Side-chain swaps in a nanobody against a peptidoglycan lytic exotransglycosylase

The starting design was a 117-residue nanobody (VHH), modelled against a mostly helical patch near the C-terminus of a peptidoglycan lytic exotransglycosylase from Enterobacterales. All structures and outcomes here are computed predictions, and none has been checked by experiment.

Target sequence: MKFSLSQWSRLGMLCAMLVLAGCAGKKQRVSYDPHAYDEAIEDAADEYDIDARLITAMIKVESGFNPSAVSQSNAIGLMQLKADTAGCDAYRYKGKRGCPDEDDLLDPDTNIDLGAAYLAVLQKQQLKGIDDPVTLRYATIIAYVNGTGALLRTFSSNRQQAISIINTLSPDAFNWHVRKYHPAPQAPRHLMKVETAYEQL

Starting nanobody: QVQLQESGGGLVQAGGSLRLSCKASGITVRTALVTWYRQAPGKERELVALISEQDKTATVDSVKGRFTISRDNVQNTVYLEMNNLKPEDTAVYYCNAAVLKLDKSYWGQGTQVTVSS

Backbone model:
């Protein structure tokens, strides 16, 4: 007989009737295993020299470990990537032409690989020169959700000048600045959520 | 009642020097993030120099090597030393002090700097 979703997967949805499982609709809640992707995360972290703990924290906040998550703005999968922006940047960073297909981003291993590659674009190219590793992590999180340009323009219209100013600030002062001056109020809220997850891991 | 008072502006020939002061009352500059901005007629206000609550400084490229920002905690004042002034430095100069613990920032009223050729 079919199992049901137990406190977790064993009692998933069922479906019993048949009918029912395929017809159950999207209201079924599923608890996703936060450790299901540990190997993919470590492999991507090693490949791109990106903090695995940051990747894990991002996945938790972006999708709750749901590999099928799709937002209204078409951010897809575990790390909520957009195929035609972050996906293209990740492809270019990997030496590939074009952009990923949206269906590719539903694959957990592909999503994590491209998400980590995009984090490397942010940290090693777009935000290159930020000296304090905590500030770099904060800036990376802000840039991930709202772009590097919007972040840097709160400091200066010139990217190198913006980086120089950022390096005068403590991480706390950087966080305060972003809360006060970033044009998108969700950006500092997102930073708080990711940092909370990061510290709990 | 926090007040920032800028002074030290004026008319100077190109190549000359000025020292701007931003004197604070109601807050201490010791742990403030203090930024000098300038605004020329018809242009956007732009950052010129900053001294952080950790005493680290930055200046924008157009004034690097010519302008120096410093803090005097005894006089509760932040200075902008401006050397080798150019006509494009002509602007109203404003100081801003951000006090992280108060979650607030404050503006001075500005001081005019005019550099003649």
């Amino acid at each position: 007989m079919k199992f049901s979703l137990s406190q977790w997967s064993r009692l998933g949805m069922l479906c019993a009737m048949l009918v029912l499982a395929g017809c159950a609709g999207k209201k079924q809640r599923v608890s996703y295993d936060p450790h299901a992707y540990d190997e993919a995360i470590e492999d991507a972290a090693d490949e791109y020299d990106i903090d695995a703990r940051l990747i894990t924290a991002m996945i938790k906040v972006e999708s709750g470990f749901n590999p099928s998550a799709v937002s209204q703005s078409n951010a897809i999968g575990l790390m909520q990537l957009k195929a035609d922006t972050a996906g293209c940047d990740a492809y270019r960073y990997k030496g590939k032409r074009g952009c990923p297909d949206e269906d590719d981003l539903l694959d957990p291993d592909t999503n994590i690989d491209l998400g980590a590659a995009y984090l490397a674009v942010l940290q090693k190219q777009q935000l290159k020169g930020i000296d304090d590793p905590v500030t770099l992590r904060y800036a990376t999180i802000i840039a991930y959700v709202n772009g590097t340009g919007a972040l840097l323009r709160t400091f200066s219209s010139n990217r190198q000048q913006a980086i120089s100013i950022i390096n005068t600030l403590s991480p706390d002062a950087f966080n305060w600045h972003v809360r006060k001056y970033h044009p998108a109020p969700q950006a500092p809220r997102h930073l708080m959520k990711v940092e909370t997850a990061y510290e709990q891991l | 009642q926090v007040q920032l008072q800028e002074s030290g502006g004026g008319l100077v020939q190109a190549g000359g020097s000025l020292r701007l002061s931003c004197k604070a009352s109601g807050i201490t500059v010791r742990t403030a993030l203090v930024t000098w901005y300038r605004q020329a007629p018809g242009k956007e206000r732009e950052l010129v120099a900053l001294i952080s609550e950790q005493d680290k400084t930055a200046t924008v490229d157009s004034v690097k090597g010519r302008f120096t920002i410093s803090r005097d905690n005894v006089q509760n004042t932040v200075y902008l030393e401006m050397n080798n002034l150019k006509p494009e430095d002509t602007a109203v100069y404003y100081c801003n002090a951000a006090v992280l613990k108060l979650d607030k920032s404050y503006w001075g009223q500005g001081t005019q700097v005019t550099v003649s050729s």

Numbering runs sequentially along each chain, not by an antibody scheme. The nanobody's CDR2 and neighbouring framework lay along the target helix bearing Gln161, Ile165 and Thr168. CDR1 and CDR2 met the following loop at Leu169 and Ser170, while CDR3 covered the next helix, from Asp172 to Lys180. Below, swapped residues are always the nanobody's, and the partners they touch are the target's.

Trial 1. Ala58Ser in CDR2 was paired with Asp103Leu in CDR3. Ala58 had rested on Ile165, while Asp103 had hydrogen-bonded to Trp176 and formed salt bridges with Arg179 and Lys180. The pair was predicted to be very harmful. Ser58 still sat on Ile165, but Leu103 only grazed Trp176 and Arg179. Leucine offers neither a charge nor a hydrogen-bond acceptor, so losing the carboxylate was the likelier cause.

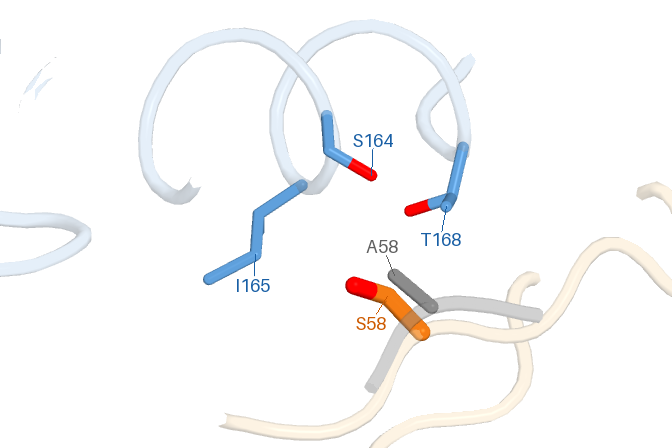
Ala58Ser beside target Ser164, Ile165 and Thr168, with the old side chain in gray, the new one in orange and target residues in blue. Each close-up shows one of several predicted models, with close polar atoms joined by dashes; the text follows the consensus of the predictions, so the two can differ.

Trial 2. Ser52Asn and Asp103Lys changed the CDR2 serine that lay against Thr168 and hydrogen-bonded to its backbone, along with the salt-bridging aspartate. They were expected to reduce affinity sharply, and the nanobody could no longer be placed with confidence. Lysine would bring positive charge up to Arg179 and Lys180, and asparagine may have been too large for the serine's niche.

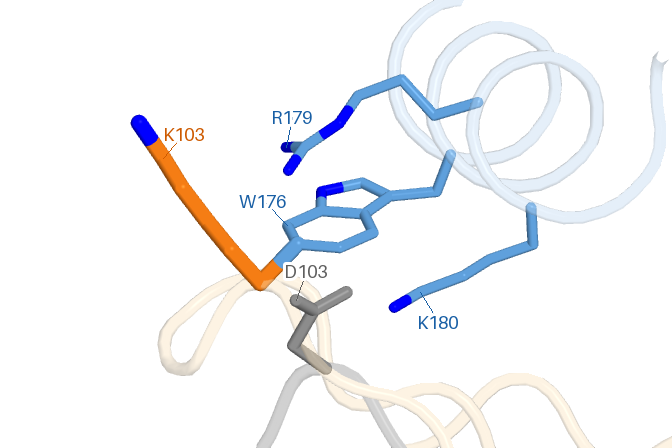
Asp103Lys with target Trp176, Arg179 and Lys180.

Trial 3. Leu50Asp and Ala58Phe both fell in CDR2, where Leu50 had brushed Ile165, Thr168 and Leu169, and Ala58 had leaned on Ile165. This combination was predicted to be severely harmful, with no reliable binding mode. A carboxylate beside a largely nonpolar patch is costly to strip of water, and the rigid phenyl ring may have fitted poorly against the helix.

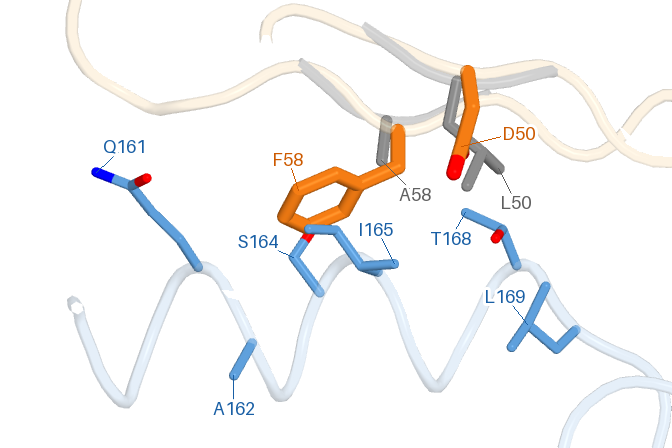
Ala58Phe and Leu50Asp overlaid on the earlier design's pose, near target Ile165, Thr168 and Leu169.

Trial 4. Leu33Tyr in CDR1 replaced a side chain in contact with Leu169, and Leu50Phe replaced one at the edge of the same patch. Affinity was expected to fall steeply. The model found no convincing arrangement, perhaps because two aromatic rings overfilled a space that had accommodated leucines.

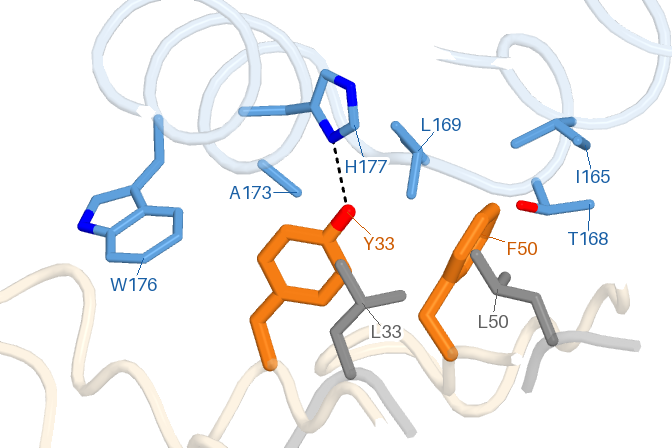
Leu33Tyr and Leu50Phe near target Ile165, Thr168, Leu169 and Trp176.

Trial 5. Ala98Leu and Asp103Glu lengthened two CDR3 side chains, the alanine lying against Trp176 and the aspartate linking Trp176, Arg179 and Lys180. The prediction was that they would be very harmful, and the pose became uncertain. Keeping the negative charge did not suffice here: leucine may have crowded the indole, or glutamate's extra methylene may have misplaced the carboxylate.

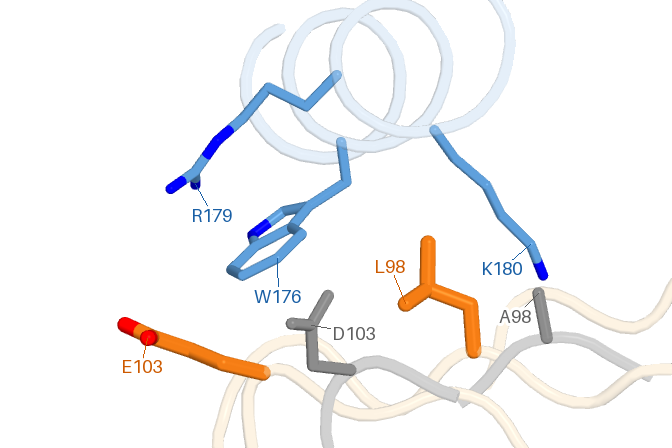
Asp103Glu and Ala98Leu with target Trp176, Arg179 and Lys180.

Trial 6. Ser52Asp altered the residue bonded to the Thr168 backbone, and Asp103Phe the one paired with Arg179 and Lys180. A large reduction in affinity was expected, and no dependable pose emerged. Aspartate cannot ordinarily donate a hydrogen bond as a hydroxyl can, and phenylalanine cannot form salt bridges, so both polar attachments may have been lost.

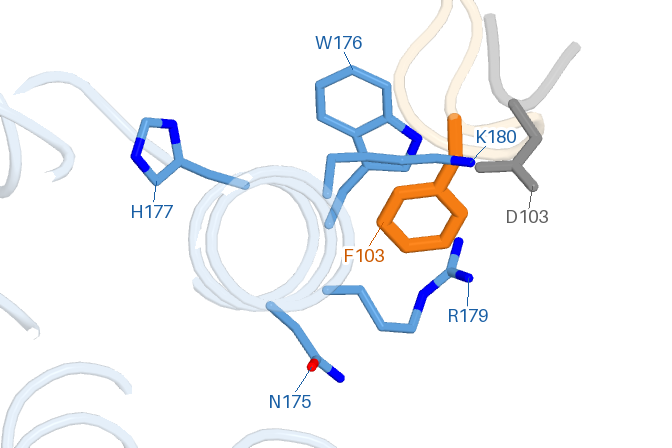
Asp103Phe superimposed on the earlier design's pose, beside target Trp176, Arg179 and Lys180.

Trial 7. Ala98Glu and Ser105Lys replaced two small CDR3 residues that both lay against Trp176. They were predicted to be highly harmful, leaving the nanobody's position unresolved. Long, charged side chains probably suited this close approach to the indole poorly, and Lys105 would also have added positive charge near Lys180.

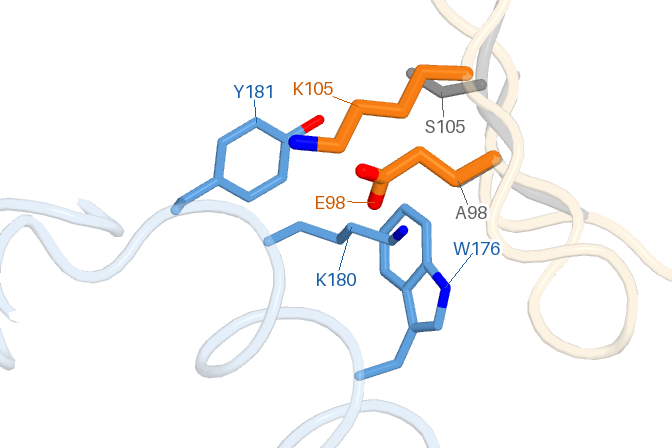
Ser105Lys and Ala98Glu laid onto the earlier design's pose, with target Trp176, Lys180 and Tyr181.

Trial 8. Ala32Ile and Val34Ile enlarged two CDR1 residues with no consistent target contact. The swaps were expected to reduce affinity. Neither isoleucine engaged the target; elsewhere, nanobody Asp61 gained hydrogen bonds to Gln161, and nanobody Gln54 stopped resting on Ser170. These contacts did not clearly explain the result, though altered packing within the nanobody might have shifted its loops.

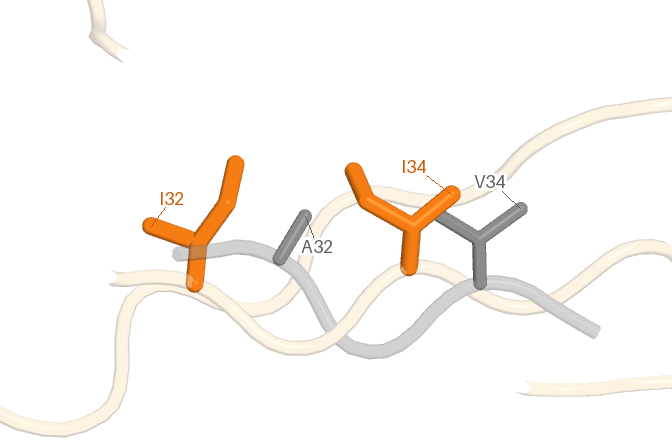
Ala32Ile and Val34Ile, with no target residue near enough to be drawn.

Trial 9. Leu33Trp changed the CDR1 contact with Leu169, and Glu53Gln the CDR2 residue hydrogen-bonded to Ser170. Together they were predicted to be very harmful, and no trustworthy complex was obtained. Tryptophan, like tyrosine before it, may have been too bulky at 33, while the neutral amide at 53 may have been a weaker partner for Ser170.

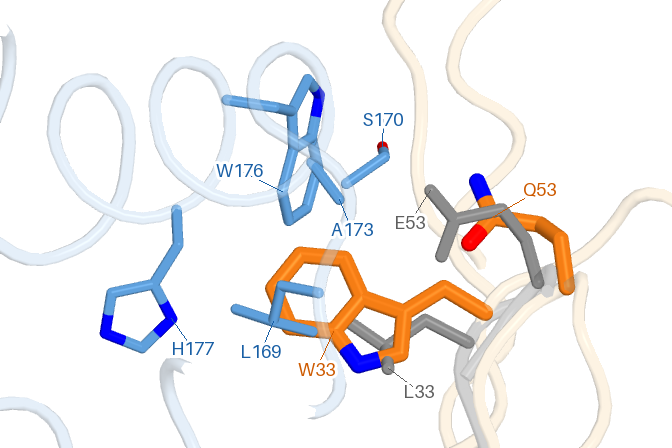
Leu33Trp and Glu53Gln near target Leu169, Ser170, Ala173 and Trp176.

Trial 10. Asp103Trp and Ser105Thr exchanged the salt-bridging aspartate and a serine lying on Trp176. Affinity was expected to drop substantially, and the docking was again uncertain. Removing the charge opposite Arg179 and Lys180 was the more obvious liability, although threonine's added methyl group could not be cleared of blame.

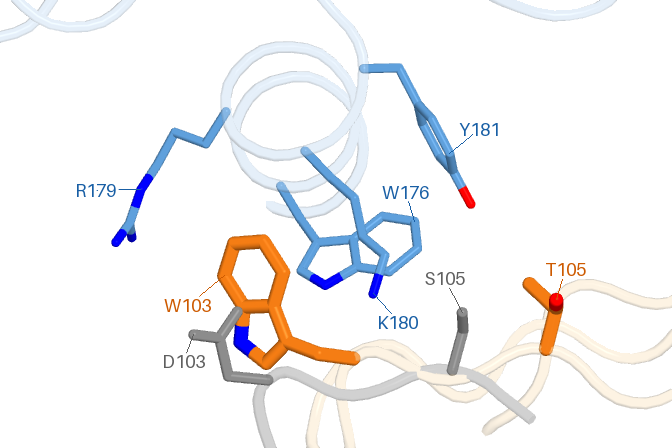
Asp103Trp and Ser105Thr with target Trp176, Arg179, Lys180 and Tyr181.

Trial 11. Leu33Met and Ala98Ser altered residues that sat on Leu169 and Trp176, respectively. The pair was predicted to be helpful and became the running best. Met33 now reached Trp176, Ser98 stayed against that ring, and nanobody Glu53 gained a hydrogen bond to the Ser170 backbone. A flexible nonpolar chain at 33 and a still-small residue at 98 plausibly allowed a closer fit, though their contributions could not be separated.

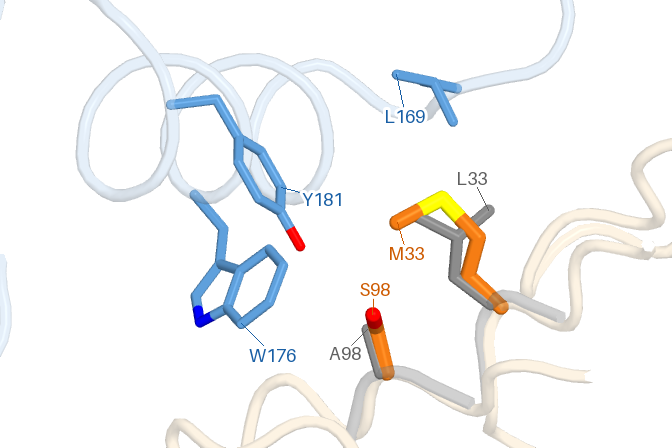
Leu33Met and Ala98Ser with target Leu169, Trp176 and Tyr181.

Trial 12. Glu53Leu and Thr59Asn were made in CDR2 of the new running best. Glu53 had hydrogen-bonded to both the side chain and backbone of Ser170, and the backbone of Thr59 to Gln161. The swaps were expected to reduce affinity greatly, and the pose lost its certainty. Leucine cannot make the bonds to Ser170, which made it the likelier culprit, since asparagine could in principle have kept a backbone contact.

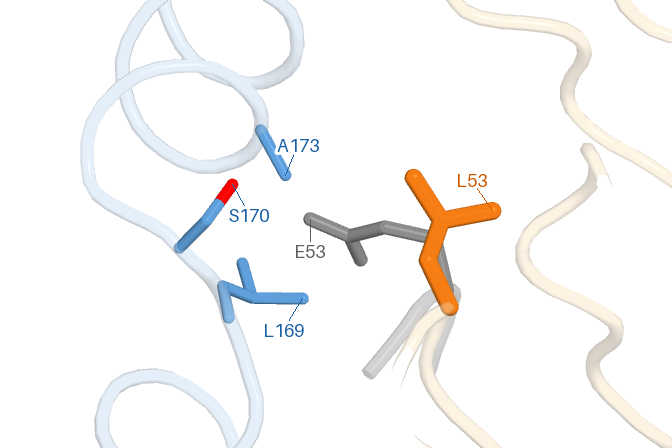
Glu53Leu overlaid on the earlier design's pose, near target Leu169, Ser170 and Ala173.

Trial 13. Glu53Asp shortened the acid bonded to Ser170, while Ala58Leu enlarged the residue on Ile165. These swaps were expected to enhance affinity, and both were carried forward. Asp53 kept both bonds to Ser170, and Leu58 covered Ser164 as well as Ile165. In the rest of the nanobody, Leu50 settled onto Ile165 and Gln54 onto Leu169, while Val60 left Gln161. The gain probably reflected fuller packing along the helix with the polar attachment preserved.

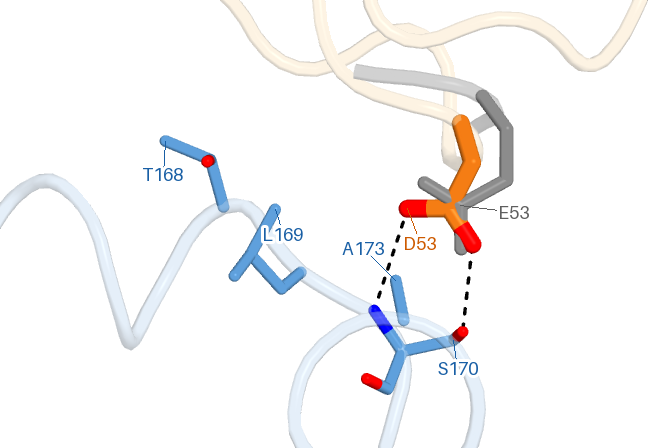
Glu53Asp beside target Thr168, Leu169, Ser170 and Ala173.

Trial 14. Ser52Glu replaced the serine bonded to the Thr168 backbone, and Lys104Ile a CDR3 residue that only skimmed Trp176. Relative to the running best, they were predicted to be severely harmful, with no well-defined pose. As with asparagine and aspartate at 52, a larger side chain may have disrupted the close approach that the small hydroxyl allowed.

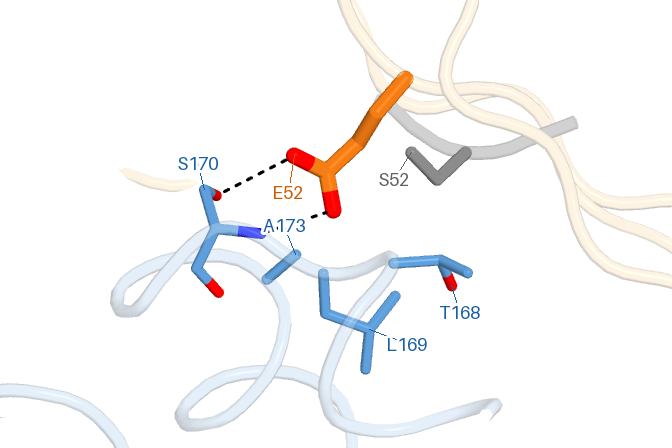
Ser52Glu near target Thr168, Leu169, Ser170 and Ala173.

Trial 15. Met33Ile and Lys104Ser changed two residues that, in the running best, made only glancing contact with Leu169 and Trp176, respectively. The pair was predicted to be helpful and was kept. Ile33 made firm contact with Leu169, while Ser104 remained peripheral. The compact, branched isoleucine may have fitted Leu169 better, and removing a lysine near Arg179 and Lys180 may have eased repulsion.

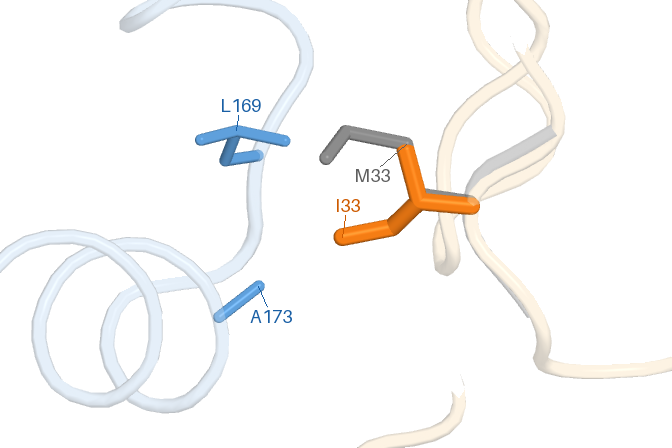
Met33Ile with target Leu169 and Ala173.

Trial 16. Asp103Tyr and Ser104Leu were tried together. Besides its salt bridges and its bond to Trp176, Asp103 by now lay against Lys180 and bonded to it through its own backbone; Ser104 just brushed Trp176. Affinity was expected to be reduced relative to the running best. Tyr103 rested on Trp176 and Arg179 and kept the backbone bond, but Leu104 hardly reached Lys180. Nanobody Ser98 also lost contact with Trp176, and Leu100 with Asp172. Aromatic packing apparently did not repay the lost salt bridges.

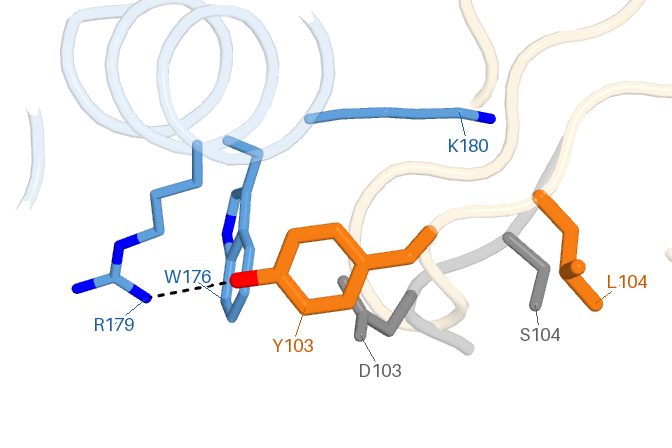
Asp103Tyr and Ser104Leu with target Trp176, Arg179 and Lys180.

Trial 17. Asp53Gln and Gln54Asp exchanged neighbouring CDR2 side chains. Asp53 had bonded to Ser170, while Gln54 had bonded to the backbones of Thr168 and Leu169 and lain against Leu169 and Ser170. The exchange was predicted to be harmful. Both new residues were left with marginal contacts, although nanobody Leu47 gained contact with Ile165 and Ser105 a hydrogen bond to Tyr181. The loop seemed to need an acid at 53 and a longer side chain able to donate hydrogen bonds at 54.

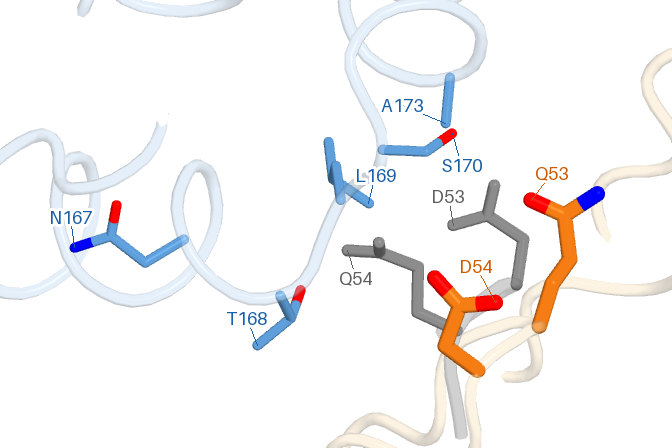
Gln54Asp and Asp53Gln near target Thr168, Leu169, Ser170 and Ala173.

Trial 18. Leu100Tyr replaced the CDR3 leucine spanning Asp172, Ala173 and Trp176, and Asp103Ile the aspartate engaging Trp176, Arg179 and Lys180. The swaps were expected to reduce affinity sharply. Tyr100 retained only Trp176. Ile103 lay against Trp176 and Lys180 and kept the backbone bond, but its side chain made no polar links. A new bond from nanobody Ser105 to Tyr181 evidently did not offset the narrower packing and missing salt bridges.

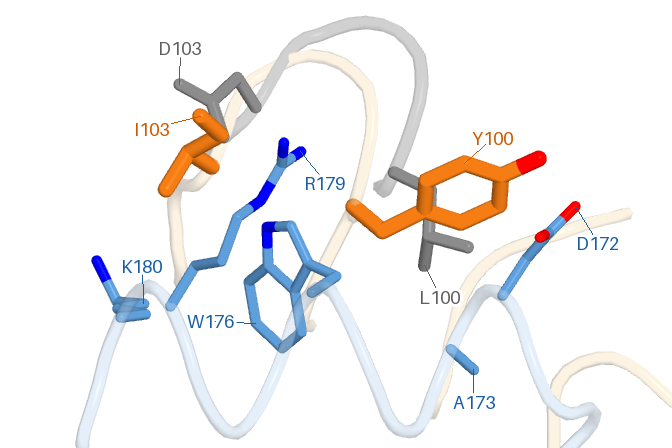
Asp103Ile and Leu100Tyr with target Asp172, Ala173, Trp176, Arg179 and Lys180.

The best design overall came from trial 15 and differed from the start by Leu33Ile, Glu53Asp, Ala58Leu, Ala98Ser and Lys104Ser. Its interface was modelled with confidence, and it was expected to have much higher affinity than the starting nanobody.

Final nanobody: QVQLQESGGGLVQAGGSLRLSCKASGITVRTAIVTWYRQAPGKERELVALISDQDKTLTVDSVKGRFTISRDNVQNTVYLEMNNLKPEDTAVYYCNASVLKLDSSYWGQGTQVTVSS

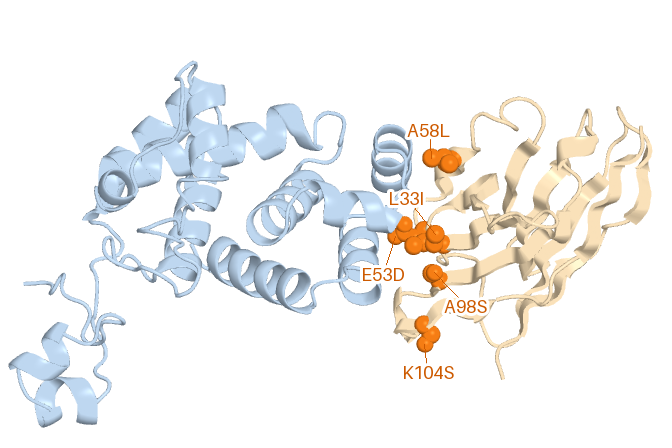
The whole final complex, with the target in pale blue, the nanobody in pale orange and side chains that differ from the start as orange spheres.

Because every swap came with a partner, preferences at single positions remain inferences. The predictions favor a binder with polar attachments at two places on this target. At the Thr168 to Ser170 turn, they favor a small hydroxyl at nanobody position 52, an acid at 53 (aspartate in the best design) and glutamine at 54. At Trp176, Arg179 and Lys180, they favor aspartate at 103; every variant that replaced it fared worse, even the one with glutamate.

Around those attachments, the predictions favor medium-sized aliphatic side chains: isoleucine at 33 against Leu169, leucines at 50 and 58 along the Ser164 to Thr168 stretch, and leucine at 100 across Asp172, Ala173 and Trp176. Near Trp176, they favor small residues such as serine at 98, 104 and 105. They argue against aromatic rings at 33, 50, 58 or 100, anything larger than serine at 52, long side chains at 98, acid at 50, and added positive charge facing Arg179 and Lys180.